The target is the ribonuclease VapC from Rhizobiaceae.

Target sequence: MRFMLDTNIVSAIVRDPRGKVFERLAEVGEQNVFISIITHGEVWYGVKKNGSEELARKVAAVTRRFYVAPLNLPVDQRYADIRQALRQGKNIGPNDLWIAAHALVLDAVLVTNNESEFSRVPGLKIENWLR

Starting binder: MDEFVKKLNPKQLKLFKRFKKFYPRLSREFLNIYLDYLDEEDKEFIEEVWAKLDEFQKEKRKRNQ

Every structure and binding outcome described here is a computational prediction rather than a measurement.

Trial 1 makes the binder edits K21R, L26Y and S27Q, which are predicted to weaken affinity sharply. In the starting design, K21 forms a salt bridge with target E23, while in the loop after helix 2, L26 rests against target F22, L25 and A26, and S27 hydrogen-bonds to target E30. The variant has no reliable placement. Arginine keeps the charge, so crowding by the larger loop residues is a plausible cause.

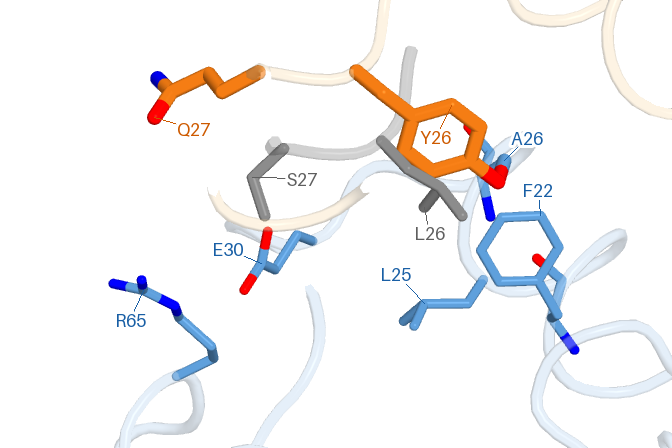
L26Y and S27Q near target F22, L25, A26 and E30, with old side chains gray, new ones orange and target residues blue. These views use one predicted model apiece and draw its polar contacts as dashes; the text goes by what most predictions agree on, which may be fewer bonds.

Trial 2 examines L26M, S27D and F30Y, and the computed result is a large loss relative to the working design. Binder F30, on helix 3, lies against a mostly nonpolar patch that includes target F22, L25, V62 and F66. Tyrosine could bury a hydroxyl there, and aspartate brings a negative charge toward target E30. Either might explain why the complex becomes uncertain.

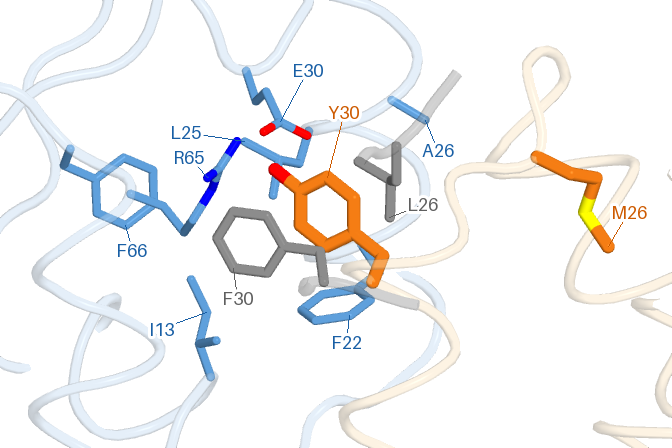
F30Y and L26M, overlaid on the earlier pose, near target F22, L25, E30 and F66.

Once R18K and K21D are in the sequence, in trial 3, predicted affinity is lower. Both lie on binder helix 2, where R18 only grazes target R18 and G19. No dependable new contacts emerge, but aspartate at 21 would turn the attraction to target E23 into repulsion.

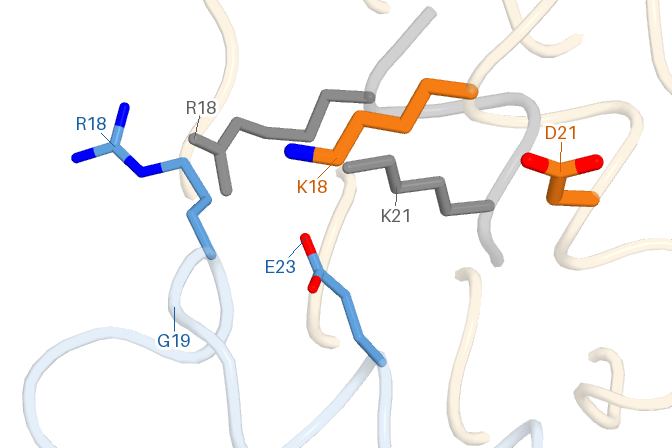
R18K and K21D beside target R18, G19 and E23.

In trial 4, K21M, F22N and R25E greatly weaken modelled affinity, leaving the binder's position unresolved. Binder F22 normally sits against target G19, F22 and E23, and binder R25 against target A26. The edits replace a ring with a small amide and remove positive charge near an acidic stretch of the target, probably sacrificing both packing and attraction.

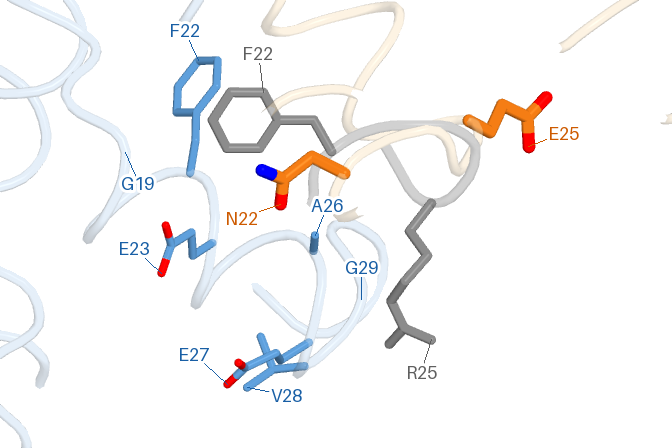
R25E and F22N, overlaid on the earlier pose, near target F22, E23, A26 and E27.

For the R18K, F30M and Y34F variant of trial 5, the predicted result is a gain over the working design. Binder K18 goes beyond arginine's glancing contact, forming a salt bridge with target E23 and a hydrogen bond to the backbone of target R18. Flexible M30 retains the phenylalanine's contacts with target F22, E30, R65 and F66 but gives up L25 and V62. The ring at binder 34, now without its hydroxyl, trades target F22 for target R18. The new polar bonds may help, though no edit is isolated, and R18K's presence here casts suspicion on K21D in trial 3. All three edits enter the working design.

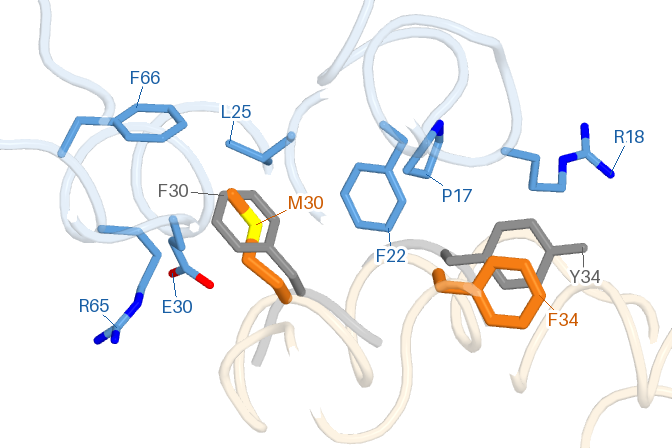
F30M and Y34F among target R18, F22, E30, R65 and F66.

With E29D, I33Y and Y37E in place, trial 6 has far lower expected affinity and no trustworthy pose. Along binder helix 3, E29 pairs with target R64 and R65, I33 nestles against target P17, A61 and V62, and Y37 touches target P17 and K58 while hydrogen-bonding to the backbone of target V14. Aspartate shortens the acid's reach, tyrosine may overfill position 33, and glutamate puts charge where a ring had been.

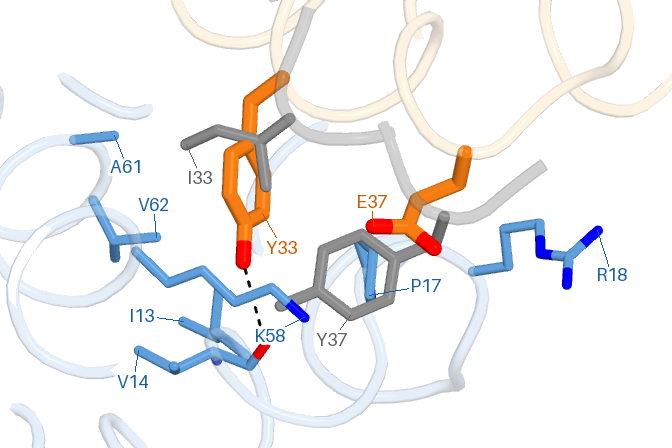
I33Y and Y37E near target V14, P17, K58, A61 and V62.

Trial 7 introduces F22W and L26E, which severely weaken predicted affinity. Binder F22 and L26 both lean on target F22, and the variant finds no settled position. Tryptophan may be too bulky, while glutamate is poorly suited to leucine's nonpolar place beside target L25 and A26.

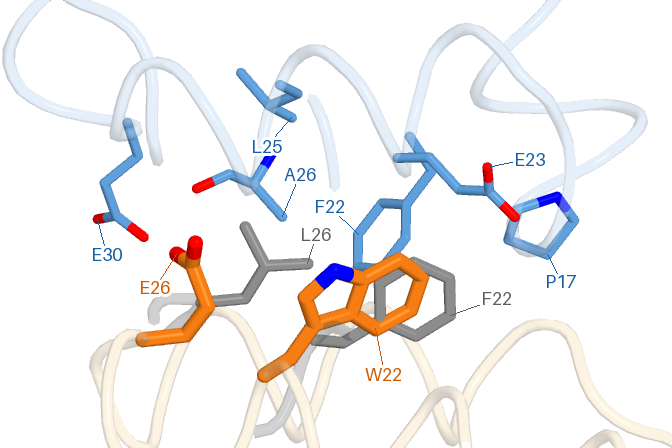
F22W and L26E near target F22, E23, L25 and A26.

Trial 8 tests F22Y and L26K at the same positions, and the computed result is a heavy loss, again without a credible pose. With either charge at binder 26 giving a similar outcome, lost hydrophobic contact is a reasonable reading, although both trials also alter binder F22.

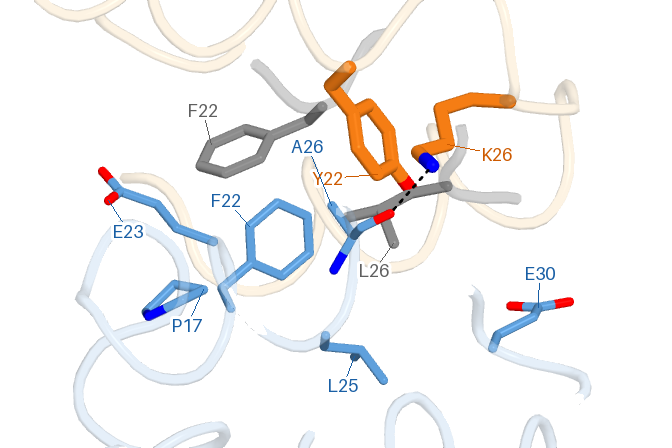
F22Y and L26K near target F22, E23, L25 and A26.

Once trial 9 adds K21L, S27T and Y37F, modelled affinity is much lower. Leucine cannot pair with target E23, and phenylalanine cannot hydrogen-bond to target V14. Threonine keeps a hydroxyl, but its branch may disturb the bonds binder S27 makes to target E30 and R65. With the pose uncertain, these effects cannot be separated.

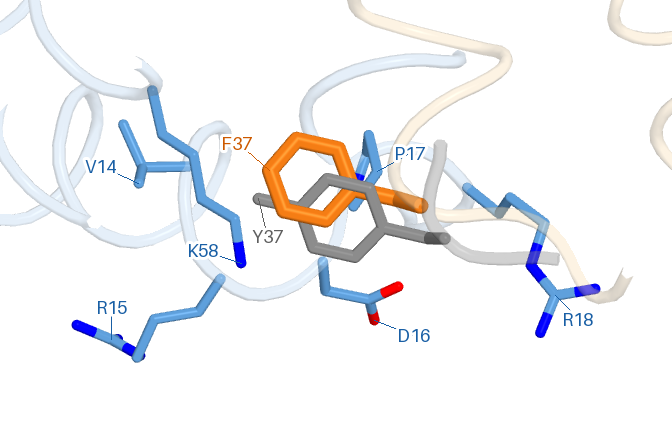
Y37F near target V14, R15, P17 and K58.

In trial 10, E29H and F34L are predicted to weaken affinity substantially, and the docking is unreliable. Histidine lacks the negative charge that suits target R64 and R65, while leucine offers target R18 a smaller surface than the ring does. Both could contribute.

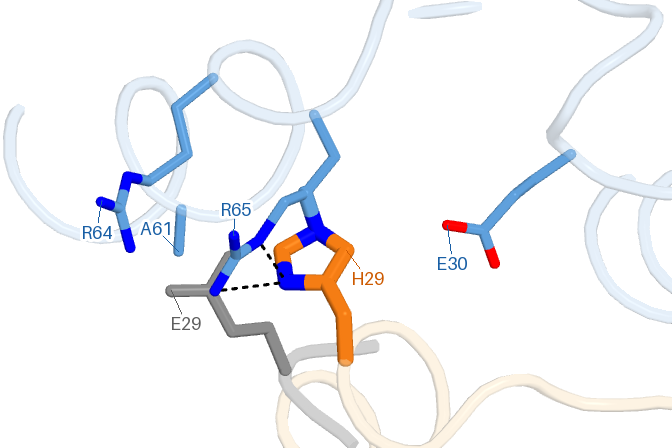
E29H beside target A61, R64 and R65.

Trial 11 examines F22R, S27A and I33T, and the prediction is a steep loss with no clear binding arrangement. Arginine puts charge against the ring of target F22, alanine removes the hydroxyl that bonds to target E30 and R65, and threonine offers less nonpolar surface to target A61 and V62. Any one edit's share is unknown.

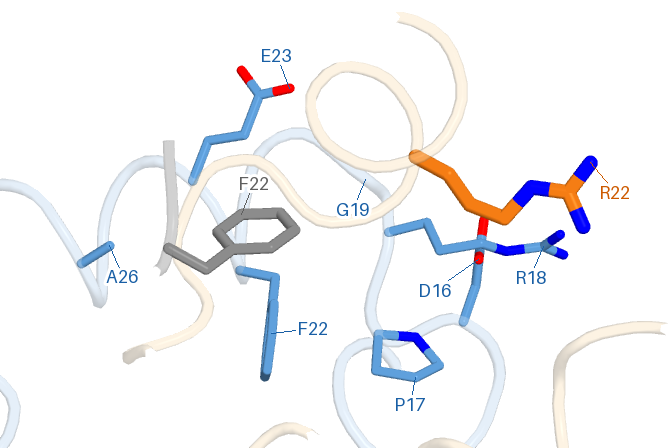
F22R, overlaid on the earlier pose, near target G19, F22 and E23.

With K21E, E29I and I33A, in trial 12, computed affinity is far lower. The first two edits remove the charges that complement target E23 and target R64 and R65, and alanine probably leaves a gap over target V62. The model cannot place this variant with assurance.

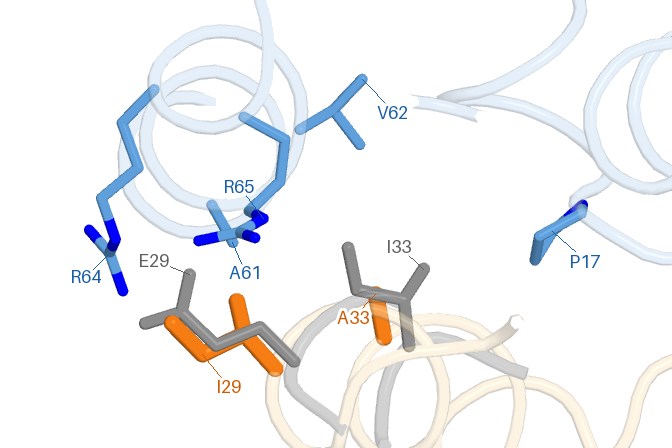
I33A and E29I, overlaid on the earlier pose, near target A61, V62, R64 and R65.

In trial 13, F22M, L26N and S27A markedly weaken expected affinity, and the pose is doubtful. Together they remove the ring and the leucine that cover target F22, along with the hydroxyl that holds target E30. The end of binder helix 2 and the adjoining loop probably lose their grip.

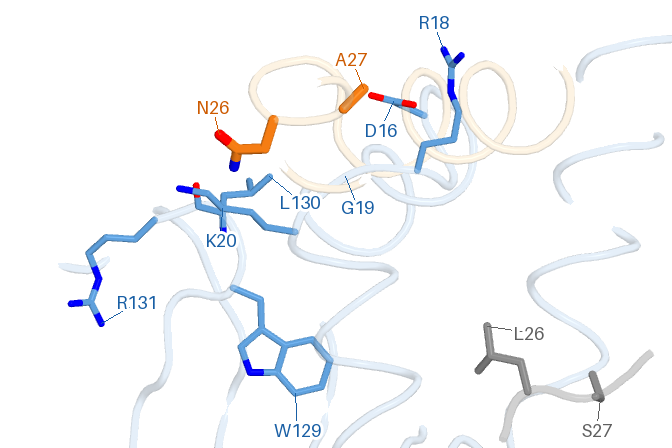
L26N and S27A, overlaid on the earlier pose, with target D16, R18, G19 and W129 among the residues drawn.

For trial 14's E29K, M30S and Y37L, the modelled result is a large loss without a dependable complex. Lysine would repel target R64 and R65, serine is too small to replace methionine against target F22 and F66, and leucine gives up the hydrogen bond to target V14. The three effects are confounded.

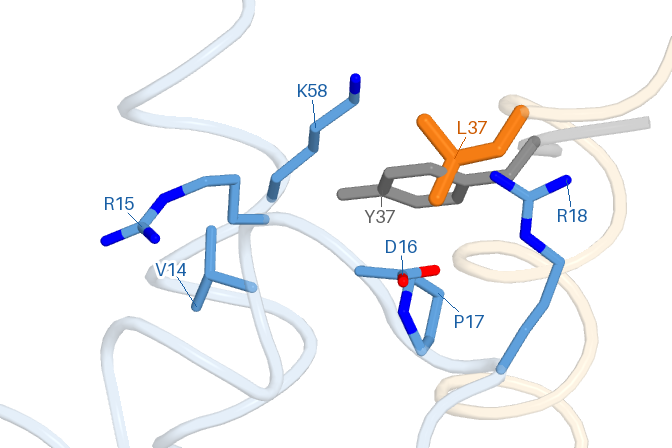
Y37L, overlaid on the earlier pose, near target V14, P17 and K58.

Once R25Q, L26A and E29M are present, in trial 15, predicted affinity is much lower and the binder's placement unclear. Binder R25 and L26 both contact target A26, and alanine would uncover much of the surface leucine shields. Methionine also forfeits the salt bridges to target R64 and R65.

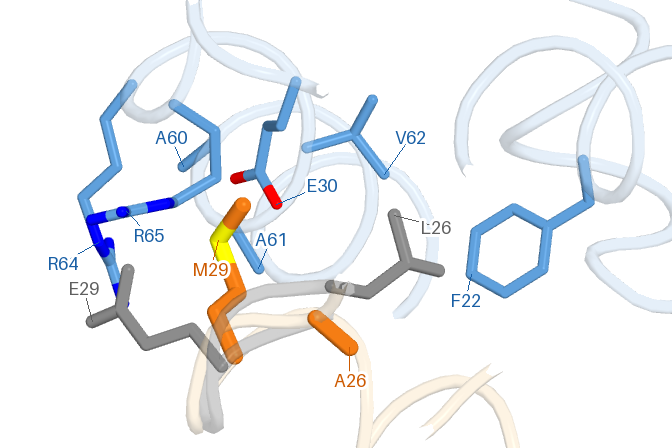
E29M and L26A, overlaid on the earlier pose, near target F22, E30, R64 and R65.

Trial 16 makes L26V and F34N, which strongly weaken computed affinity. Valine is still hydrophobic but may not reach across target F22, L25 and A26, and asparagine removes the ring lying against target R18. No convincing pose remains to distinguish these explanations.

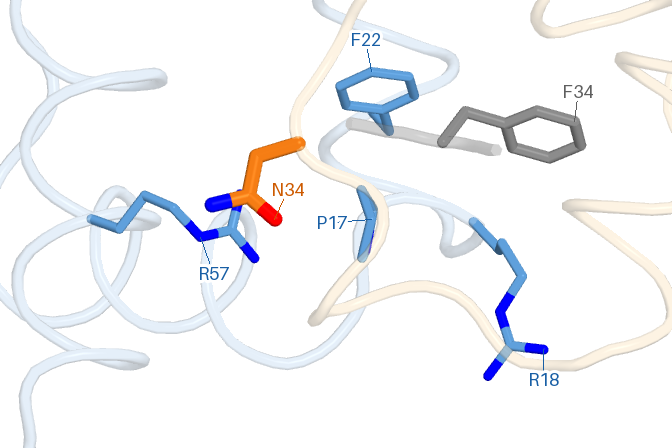
F34N, overlaid on the earlier pose, near target P17, R18 and F22.

Trial 17 examines Y37L and N64L, and the predicted result is a large gain over the working design. Binder L37 drops tyrosine's hydrogen bond and its contacts with target P17 and K58, settling against target V14, R15, D16 and F22. Binder I33 and F34 now also reach target F22, and M30 reaches target L25, while I33 leaves target P17 and K21 loses target E23. The smaller leucine appears to let helix 3 seat more closely on the hydrophobic patch, which suggests that the accompanying edits drove the loss in trial 14. Binder position 64, on helix 4, makes no consistent target contact before or after, though an indirect contribution is possible. Both edits are carried forward.

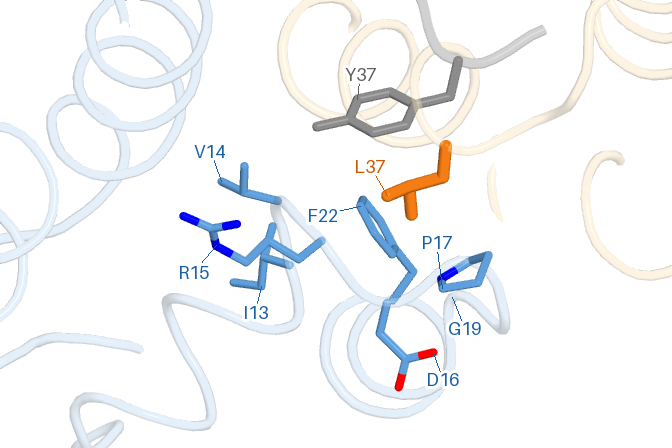
Y37L against target V14, R15, D16 and F22.

With K11D, K18E and I33T in the sequence, trial 18 has higher predicted affinity. Binder position 11 stays clear of the target. Binder E18 exchanges lysine's bonds to target R18 and E23 for a hydrogen bond to the backbone of target G19, and binder K21 regains target E23. Binder T33, branched like isoleucine but smaller, keeps target V62 and trades target F22 and A61 for R65, so threonine can be accommodated despite trial 11. Binder L15 gains target R18 and F34 gains target P17, whereas S27 loses its bond to target R65, E29 its bridge to target R64, and L37 its contact with target R15. These mixed exchanges do not clearly explain the gain. All three edits are kept.

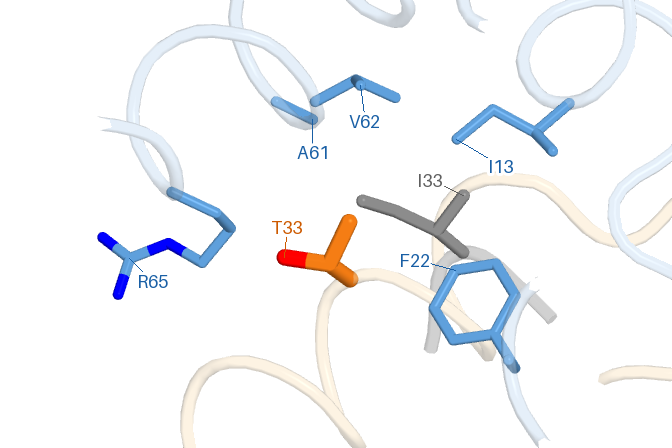
I33T near target F22, A61, V62 and R65.

The trial 18 design is the best overall, with a confidently modelled interface and predicted binding far better than at the start. It carries K11D, R18E, F30M, I33T, Y34F, Y37L and N64L.

Final binder: MDEFVKKLNPDQLKLFKEFKKFYPRLSREMLNTFLDLLDEEDKEFIEEVWAKLDEFQKEKRKRLQ

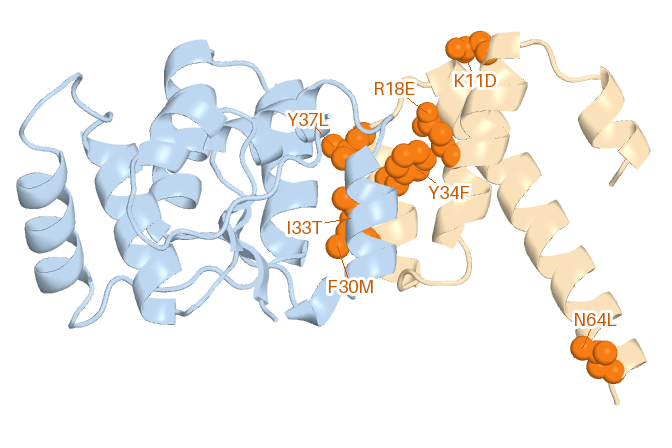
The final complex, with the target pale blue, the binder pale orange and side chains that differ from the start as orange spheres.

The predictions favor a hydrophobic core around target F22, extending to target P17, L25, V62 and F66. On the binder, that means phenylalanine at 22 and 34, leucine at 26 and 37, methionine at 30, and a modest branched side chain such as threonine at 33. Around this core they favor binder K21 opposite target E23, R25 over target A26, S27 hydrogen-bonding to target E30, and E29 beside target R65. Binder position 18 accepts either charge, with both lysine and glutamate bonding to the backbone of the target's R18–G19 loop. The final model also has binder D36 bonded through its backbone to target R57 and binder D42 paired with target R18, neither tested by an edit.

The predictions disfavor charged or small polar residues at binder 22, 26, 30 and 34, an acid at 21 and a base at 29. Every variant that alters binder 21, 22, 25, 26, 27 or 29 is predicted to bind worse, even with conservative replacements. Because edits always come in groups, that supports preserving these residues together without proving that each is essential.